The target is the flagellar protein FliS from Alphaproteobacteria.

Target sequence: MNKYVGKQAYRNSAVSTPRIEDAHGAITVCLDTLLHNLKILADGPDQTSELYGKITSKCLTALYILQTSLDFEKGGVISDNLFKLYEYVKYQVLATSKKEAANLDQAIEVVTEITTTWRSIS

Starting binder sequence: GPEEVEELLREAEEALENGEAVIAGAYFLLVENEADELAEDEEMRERAREVYARLIPYLDRAEKESPSPRIRREAAFAKEMVTQ

Structure prediction before any mutation:
Amino acid sequence: MNKYVGKQAYRNSAVSTPRIEDAHGAITVCLDTLLHNLKILADGPDQTSELYGKITSKCLTALYILQTSLDFEKGGVISDNLFKLYEYVKYQVLATSKKEAANLDQAIEVVTEITTTWRSIS
Amino acid sequence: GPEEVEELLREAEEALENGEAVIAGAYFLLVENEADELAEDEEMRERAREVYARLIPYLDRAEKESPSPRIRREAAFAKEMVTQ
């Protein structure tokens, strides 16, 4: 049986949903969601739209899951640093919503590096 | 589509039943991604909110067990923002 044709990837209900089998996959989904929506925010969407609120909400929810999933006992300084980086990203999202100075390009760069590193240790 | 959102919600609910809060959270984010296509479907939005509400206690436990009081406070604040 071909692994990439596995039953999870081709559910018979005609729904092609990603299968999340472990914490590594779950964190990957959170990072991908955060990065995708940060890029949309950086494009400057209409802040009066309902879409804007949803984009912001997805960023903040992903960050919440990412921060609460950190293991500070086992990760030590690495987990401390990741928390601070996620705090930085959260600040840029909130500042954008308040129409304050923000550096979403830097936030995107930070999350891109985290995401790339995370995927490399699978 | 509505069938995809329903499947993602079922996966999130199954993960919660298995005590896999982070996996359930990830499925919830996937629901949010698909729910944008169903902006007029109030019933599906309410289901998604209900799934998230069931997720909160598991995330709250992780927040309270964090070794840093600052991290615990910040996680509680972020949780409140999402529930609005």

All structures and binding effects described here are computed, and none has been measured.

## Candidate 1: positions 30 and 75

Q: With phenylalanine in place of Leu30 and valine in place of Ala75, does the binder retain, exceed or fall short of its starting predicted binding?

A: It falls short, and the starting sequence remains the working design. Binder Leu30, in helix 2, rests against target Pro18 and Val29, while binder Ala75, in helix 4, meets target Tyr64. The larger side chains may crowd these spots, but the candidate cannot be placed reliably on the target.

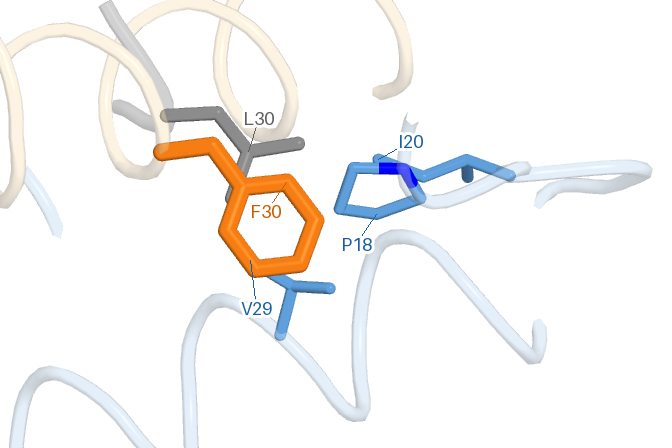
Phenylalanine in place of Leu30 near target Pro18, Ile20 and Val29, with the old side chain gray, the new one orange and target residues blue. Only one of the repeated predictions is pictured each time, with dashes for its possible hydrogen bonds; the text follows the consensus of the predictions, so the two can differ.

## Candidate 2: positions 27 and 78

Q: Is the interaction likely to be reinforced by methionine in place of binder Tyr27 and tyrosine in place of Ala78?

A: No, it is likely undermined. Binder Tyr27 lies against target Ile20 and hydrogen-bonds to its backbone, and binder Ala78 touches target Tyr64. Losing a ring at one site or adding bulk at the other could be responsible, though no dependable pose emerges.

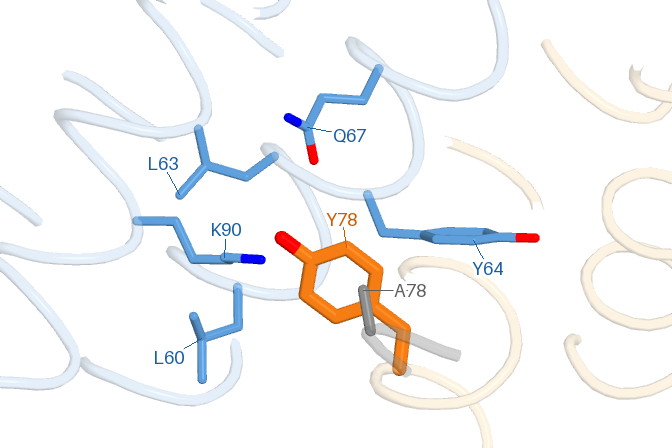
Tyrosine in place of Ala78, with target Leu60, Leu63, Tyr64, Gln67 and Lys90.

## Candidate 3: positions 62 and 82

Q: Is predicted binding lower or higher with glutamine in place of binder Ala62 and isoleucine in place of Val82?

A: Neither; it is essentially the same, and the mutations are not kept. Both sites are peripheral. Binder position 62, in helix 3, grazes target Thr68 before and after, and position 82 loses a faint contact with target Thr61. Binder Asn33 gains a hydrogen bond to target Lys58 without evident benefit.

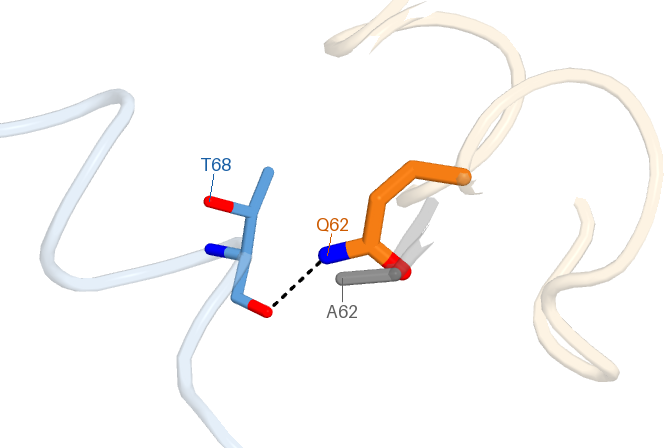
Glutamine in place of Ala62, beside target Thr68.

## Candidate 4: positions 32 and 60

Q: How does the binder fare in the prediction with threonine in place of Glu32 and glutamate in place of Asp60?

A: It fares far better and becomes the working design. Binder Glu32 lies against target Lys58, whereas the shorter threonine only brushes it; binder position 60 loses a marginal contact with target Tyr64. The binder resettles, with its Leu29 and Asn33 engaging target Lys58 and its Leu30 reaching target Ile20, although Leu29 leaves target Ile65. Threonine may make room around the lysine, but neither mutation is tested alone.

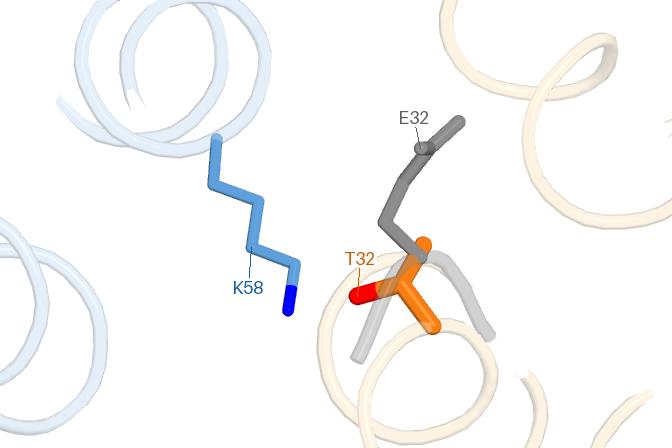
Threonine in place of Glu32, beside target Lys58.

## Candidate 5: positions 39 and 75

Q: With leucine in place of Ala39 and valine in place of Ala75, does the binder retain, exceed or fall short of the working design's predicted binding?

A: It falls far short. Binder Leu39 only skims target Leu51 and Lys54, and Val75 loses alanine's slight contact with target Leu60. The pose moves, parting binder Leu29 and Tyr52 from contacts with target Lys58. Val75 has now appeared in two unsuccessful pairs, which makes it suspect without isolating it.

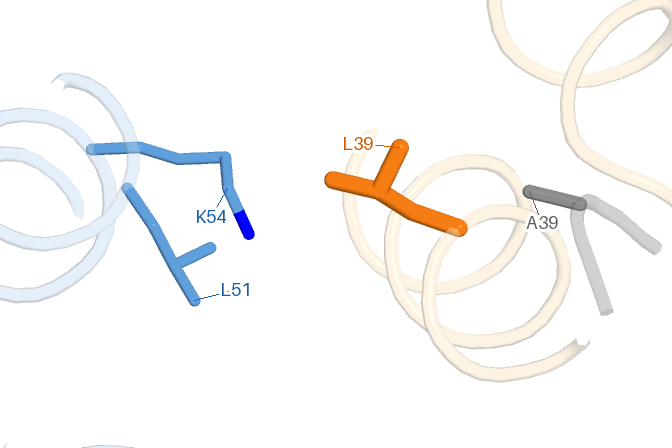
Leucine in place of Ala39 near target Leu51 and Lys54, with the old binder overlaid on the new pose.

## Candidate 6: position 58

Q: Is the interaction likely to be reinforced by histidine in place of binder Tyr58?

A: No, it is likely undermined severely. This helix 3 tyrosine covers target Thr61, Tyr64 and Ile65, while histidine holds no lasting contact. The binder shifts, and its Leu30 leaves target Ile20. A smaller, more polar side chain probably cannot cover this largely nonpolar patch.

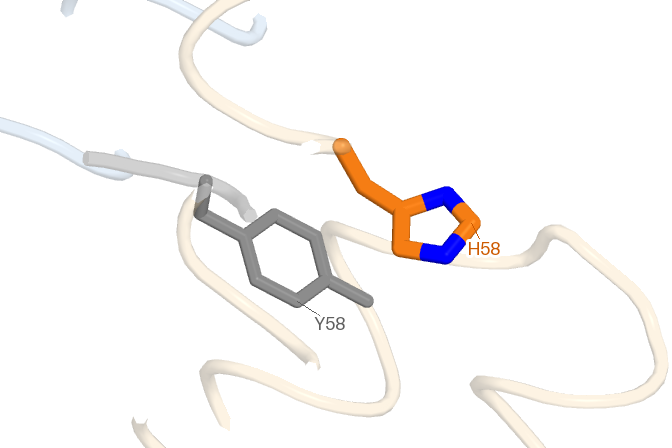
Histidine in place of Tyr58, with the old binder overlaid on the new pose and no target residue near enough to draw.

## Candidate 7: position 65

Q: Is predicted binding lower or higher with phenylalanine in place of binder Glu65?

A: Much lower. The helix 3 glutamate leans on target Tyr64, but phenylalanine finds no stable partner. In the altered pose, binder Leu29 and Tyr52 lose contacts with target Lys58. An aromatic neighbor on the target apparently does not guarantee a place for another ring.

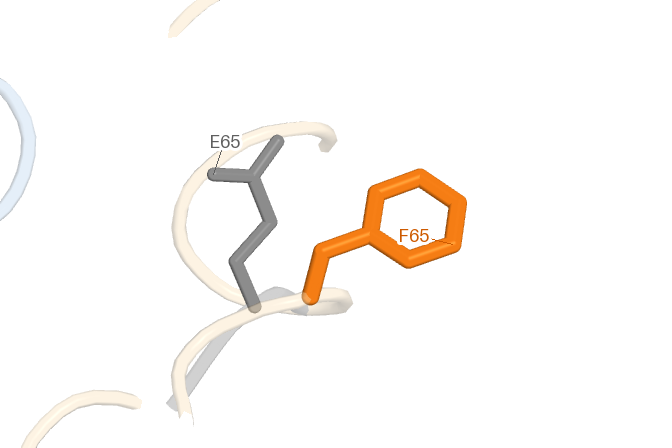
Phenylalanine in place of Glu65, with the old binder overlaid on the new pose and no target residue within drawing range.

## Candidate 8: positions 26 and 58

Q: How is the binder predicted to fare with glutamate in place of Ala26 and alanine in place of Tyr58?

A: Far worse. Binder Ala26 fits against target Ala26 and Val29, a nonpolar spot that seems ill suited to a charge. Alanine at binder position 58 removes the ring covering target Thr61, Tyr64 and Ile65. Either could hurt, and the pose is too uncertain to read.

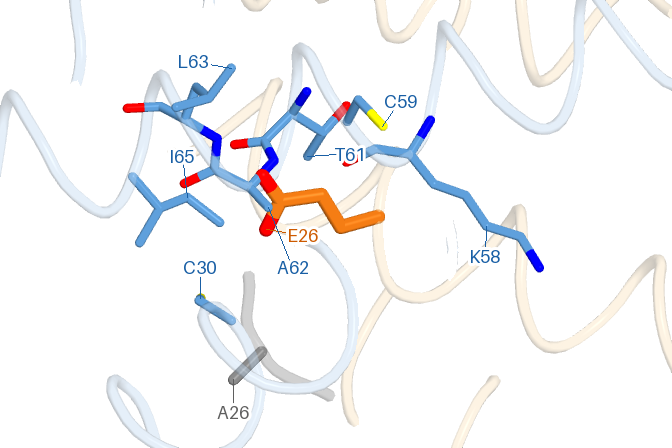
Glutamate in place of Ala26, overlaid on the earlier design's pose near target residues including Cys30, Thr61, Ala62 and Ile65.

## Candidate 9: position 62

Q: With phenylalanine in place of Ala62, does the binder retain, exceed or fall short of the working design's predicted binding?

A: It falls short. Alanine hardly reaches target Tyr64, while the ring presses against target Leu60, Tyr64 and Lys90. However, its helix 3 neighbors Leu55, Leu59 and Glu65 lose their contacts with target Ser57, Leu60 and Tyr64, respectively. Unlike the flexible glutamine tolerated earlier, the rigid ring may displace more than it adds.

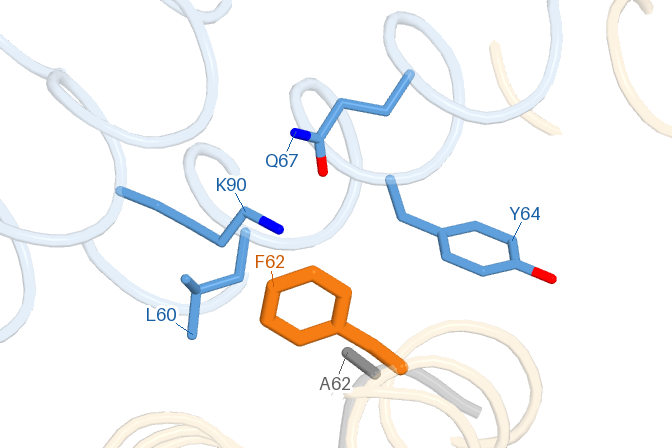
Phenylalanine in place of Ala62, with target Leu60, Tyr64, Gln67 and Lys90.

## Candidate 10: position 27

Q: Is the interaction likely to be reinforced by tryptophan in place of binder Tyr27?

A: Yes, it is likely reinforced, and this becomes the working design. Tryptophan still lies against target Ile20 but gives up the backbone hydrogen bond. Binder Thr32 now packs against and hydrogen-bonds to target Lys58, and binder Val22 reaches target Ser69, while binder Leu30 leaves target Pro18. The broader ring and these adjustments may outweigh the lost bond.

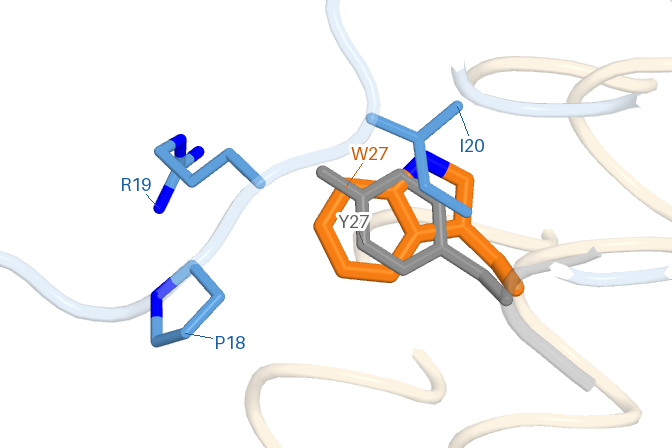
Tryptophan in place of Tyr27, beside target Pro18, Arg19 and Ile20.

## Candidate 11: position 28

Q: Is predicted binding lower or higher with histidine in place of binder Phe28?

A: Much lower. Neither ring keeps a steady hold on the target, so direct contacts do not explain the drop. Elsewhere, binder Arg49 leaves target Glu50, and the backbone of binder Ala78 loses a hydrogen bond to target Ser57. Phenylalanine may support the binder's own helix packing.

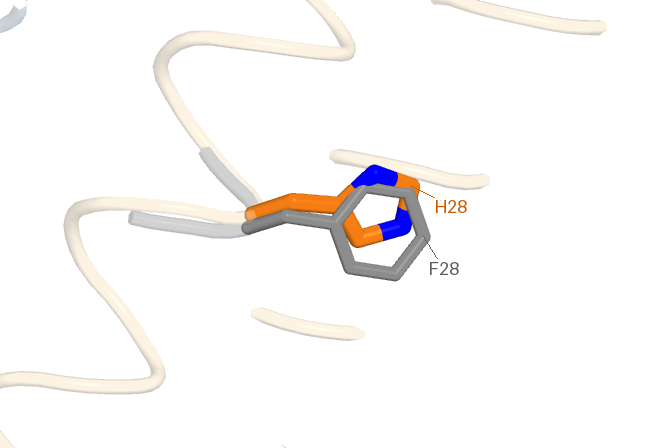
Histidine in place of Phe28, with no target residue close enough to show.

## Candidate 12: positions 55 and 71

Q: How does the binder fare in the prediction with tyrosine in place of both Leu55 and Ile71?

A: It fares far worse. Binder Leu55 lightly touches target Ser57, and binder Ile71 sits against target Tyr64. The bulky rings may disturb helices 3 and 4, but with no trustworthy pose this is conjecture.

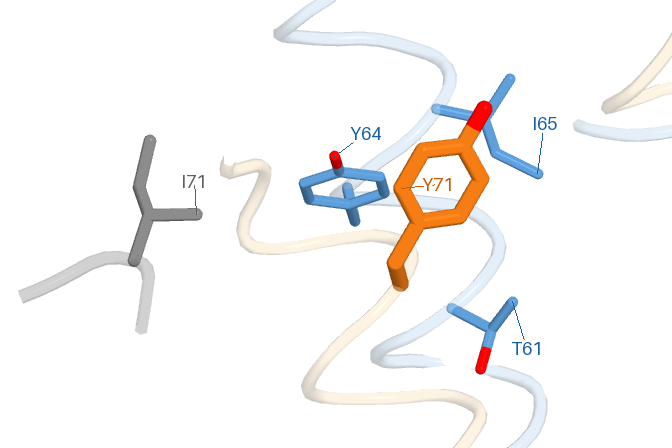
Tyrosine in place of Ile71, overlaid on the earlier design's pose near target Thr61, Tyr64 and Ile65.

## Candidate 13: positions 12 and 27

Q: With phenylalanine in place of Ala12 and tyrosine in place of Trp27, does the binder retain, exceed or fall short of the working design's predicted binding?

A: It exceeds it and becomes the working design. Binder Tyr27 restores the hydrogen bond to the backbone of target Ile20. The pose adjusts, bringing binder Val22 against target Ala23, Ala26 and Ile27, while binder Tyr52 leaves target Lys58.

Binder position 12, in helix 1, has no steady target contact before or after. Yet Phe12 is the only difference from candidate 4, which this design surpasses, so it probably helps indirectly, perhaps through internal packing.

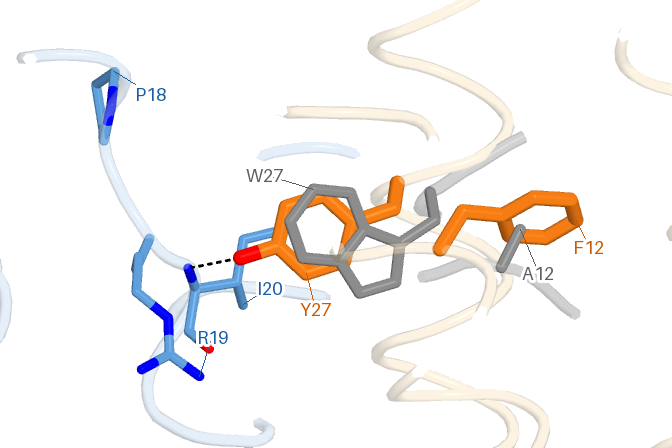
Tyrosine in place of Trp27 and phenylalanine in place of Ala12, with target Pro18, Arg19 and Ile20.

## Candidate 14: positions 11 and 77

Q: Is the interaction likely to be reinforced by isoleucine in place of both Glu11 and Phe77 in the binder?

A: No, it is likely undermined. Binder Ile11 still touches target Arg19 but cannot keep glutamate's salt bridge, although binder Glu14 forms one instead. Binder Phe77 spans target Leu60, Thr61 and Tyr64, while isoleucine reaches only the tyrosine. Either loss could contribute.

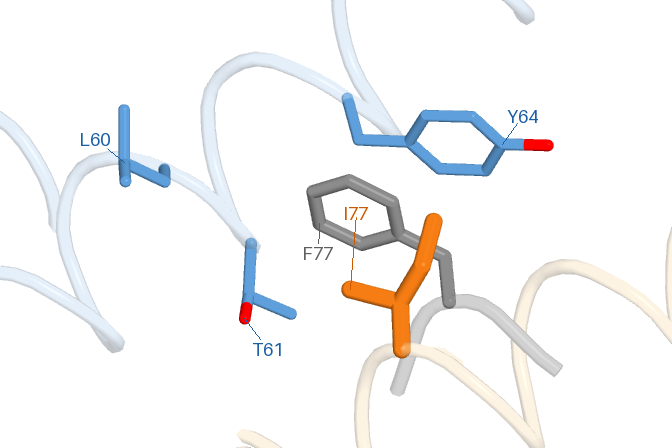
Isoleucine in place of Phe77, with target Leu60, Thr61 and Tyr64.

## Candidate 15: position 52

Q: Is predicted binding lower or higher with phenylalanine in place of binder Tyr52?

A: Much lower. Removing just the hydroxyl ends this helix 3 residue's contact with target Lys54. Binder Thr32 also lets go of target Lys58, and binder Asn33 loses its hydrogen bond to target Thr33. The polar tip probably suits this lysine-rich area and helps hold the neighboring contacts in place.

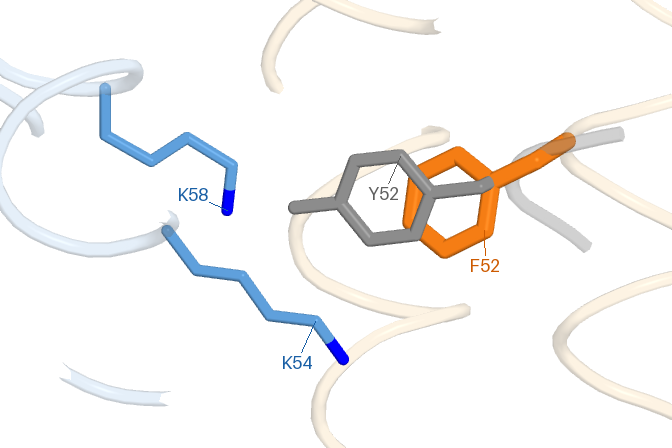
Phenylalanine in place of Tyr52, with target Lys54 and Lys58.

## Candidate 16: positions 29 and 84

Q: How is the binder predicted to fare with isoleucine in place of Leu29 and valine in place of Gln84?

A: Far worse. Binder Ile29 touches the same target residues as leucine: Cys30, Thr33, Thr61, Ala62 and Ile65. The terminal Val84 loses only a faint contact with target Ser57. Binder Asn33, however, loses its hydrogen bond to target Thr33. Isoleucine's branching near the backbone may fit this pocket less well, though the mutations cannot be separated.

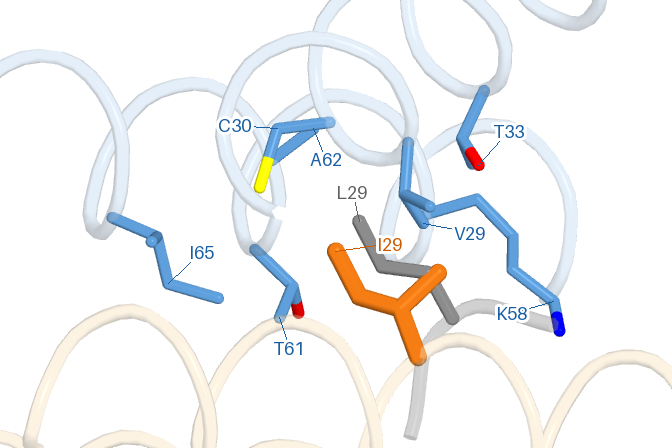
Isoleucine in place of Leu29, among target Val29, Cys30, Thr33, Lys58, Thr61, Ala62 and Ile65.

## Candidate 17: position 31

Q: With alanine in place of Val31, does the binder retain, exceed or fall short of the working design's predicted binding?

A: It falls far short. Neither side chain steadily touches the target, yet the pose changes: binder Glu7 leaves target Thr17, and binder Thr32 stops packing against target Lys58. The effect looks indirect, perhaps from a cavity behind helix 2.

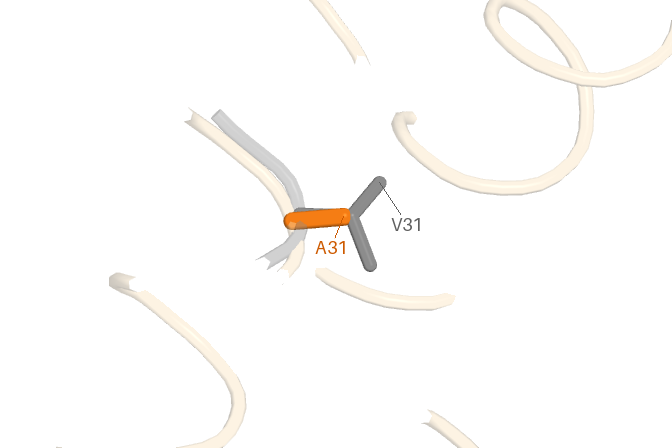
Alanine in place of Val31, with no target residue near enough to draw.

## Candidate 18: positions 7 and 26

Q: Is the interaction likely to be reinforced by methionine in place of binder Glu7 and glutamate in place of Ala26?

A: No, it is likely undermined severely. Binder Met7 loses glutamate's contact with target Thr17, and binder Glu26 keeps target Ala26 but loses target Val29. The binder moves, pulling its Val22 off target Ala23, Ala26 and Ile27. A charge in this nonpolar spot is again a plausible cause, though never tested alone.

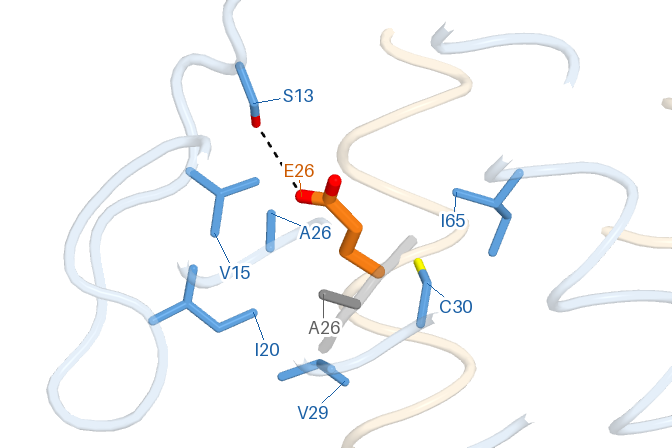
Glutamate in place of Ala26, near target residues including Ile20, Ala26, Val29, Cys30 and Ile65.

## The resulting design

Candidate 13 is the best overall, with a confidently modelled interface and far better predicted binding than the start. It carries phenylalanine in place of Ala12, threonine in place of Glu32 and glutamate in place of Asp60.

Final sequence: GPEEVEELLREFEEALENGEAVIAGAYFLLVTNEADELAEDEEMRERAREVYARLIPYLERAEKESPSPRIRREAAFAKEMVTQ

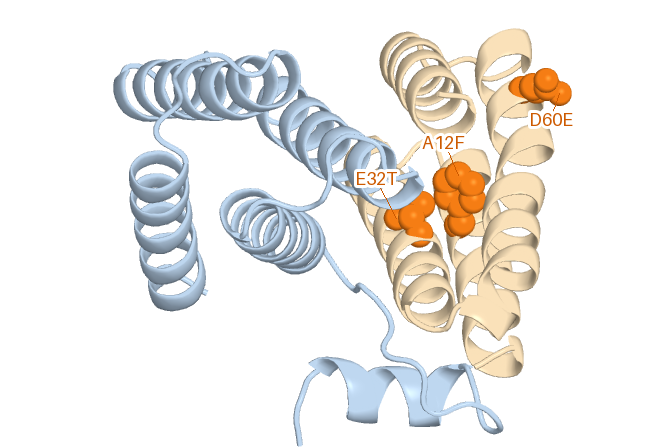
The whole final complex, with the target pale blue, the binder pale orange and side chains that differ from the start as orange spheres.

## What the predictions favor

The predictions favor a close-fitting nonpolar face on binder helix 2. Its Val22 and small Ala26 meet the target around Ala26, its Leu29 fills the pocket between target Cys30 and Ile65, and its Leu30 touches target Ile20 and Val29. Binder position 27 suits tyrosine or tryptophan against target Ile20. On helix 4, binder Phe77 and Met81 cover the patch around target Leu60.

Polar partners are favored around this center. Binder Thr32, Asn33 and Asp36 engage target Lys58, and binder Tyr52, with its hydroxyl intact, meets target Lys54. Binder Glu11 and Arg49 form salt bridges with target Arg19 and Glu50, respectively.

The predictions also favor keeping binder Phe12, Phe28 and Val31, probably as structural support. They argue against histidine at binder position 58 and phenylalanine at 62 or 65. Paired mutations cast less certain doubt on a charge at binder position 26, isoleucine at 29 or 77, and extra bulk at 71, 75 or 78. A new contact is predicted to be of little use when it unseats the ones around it.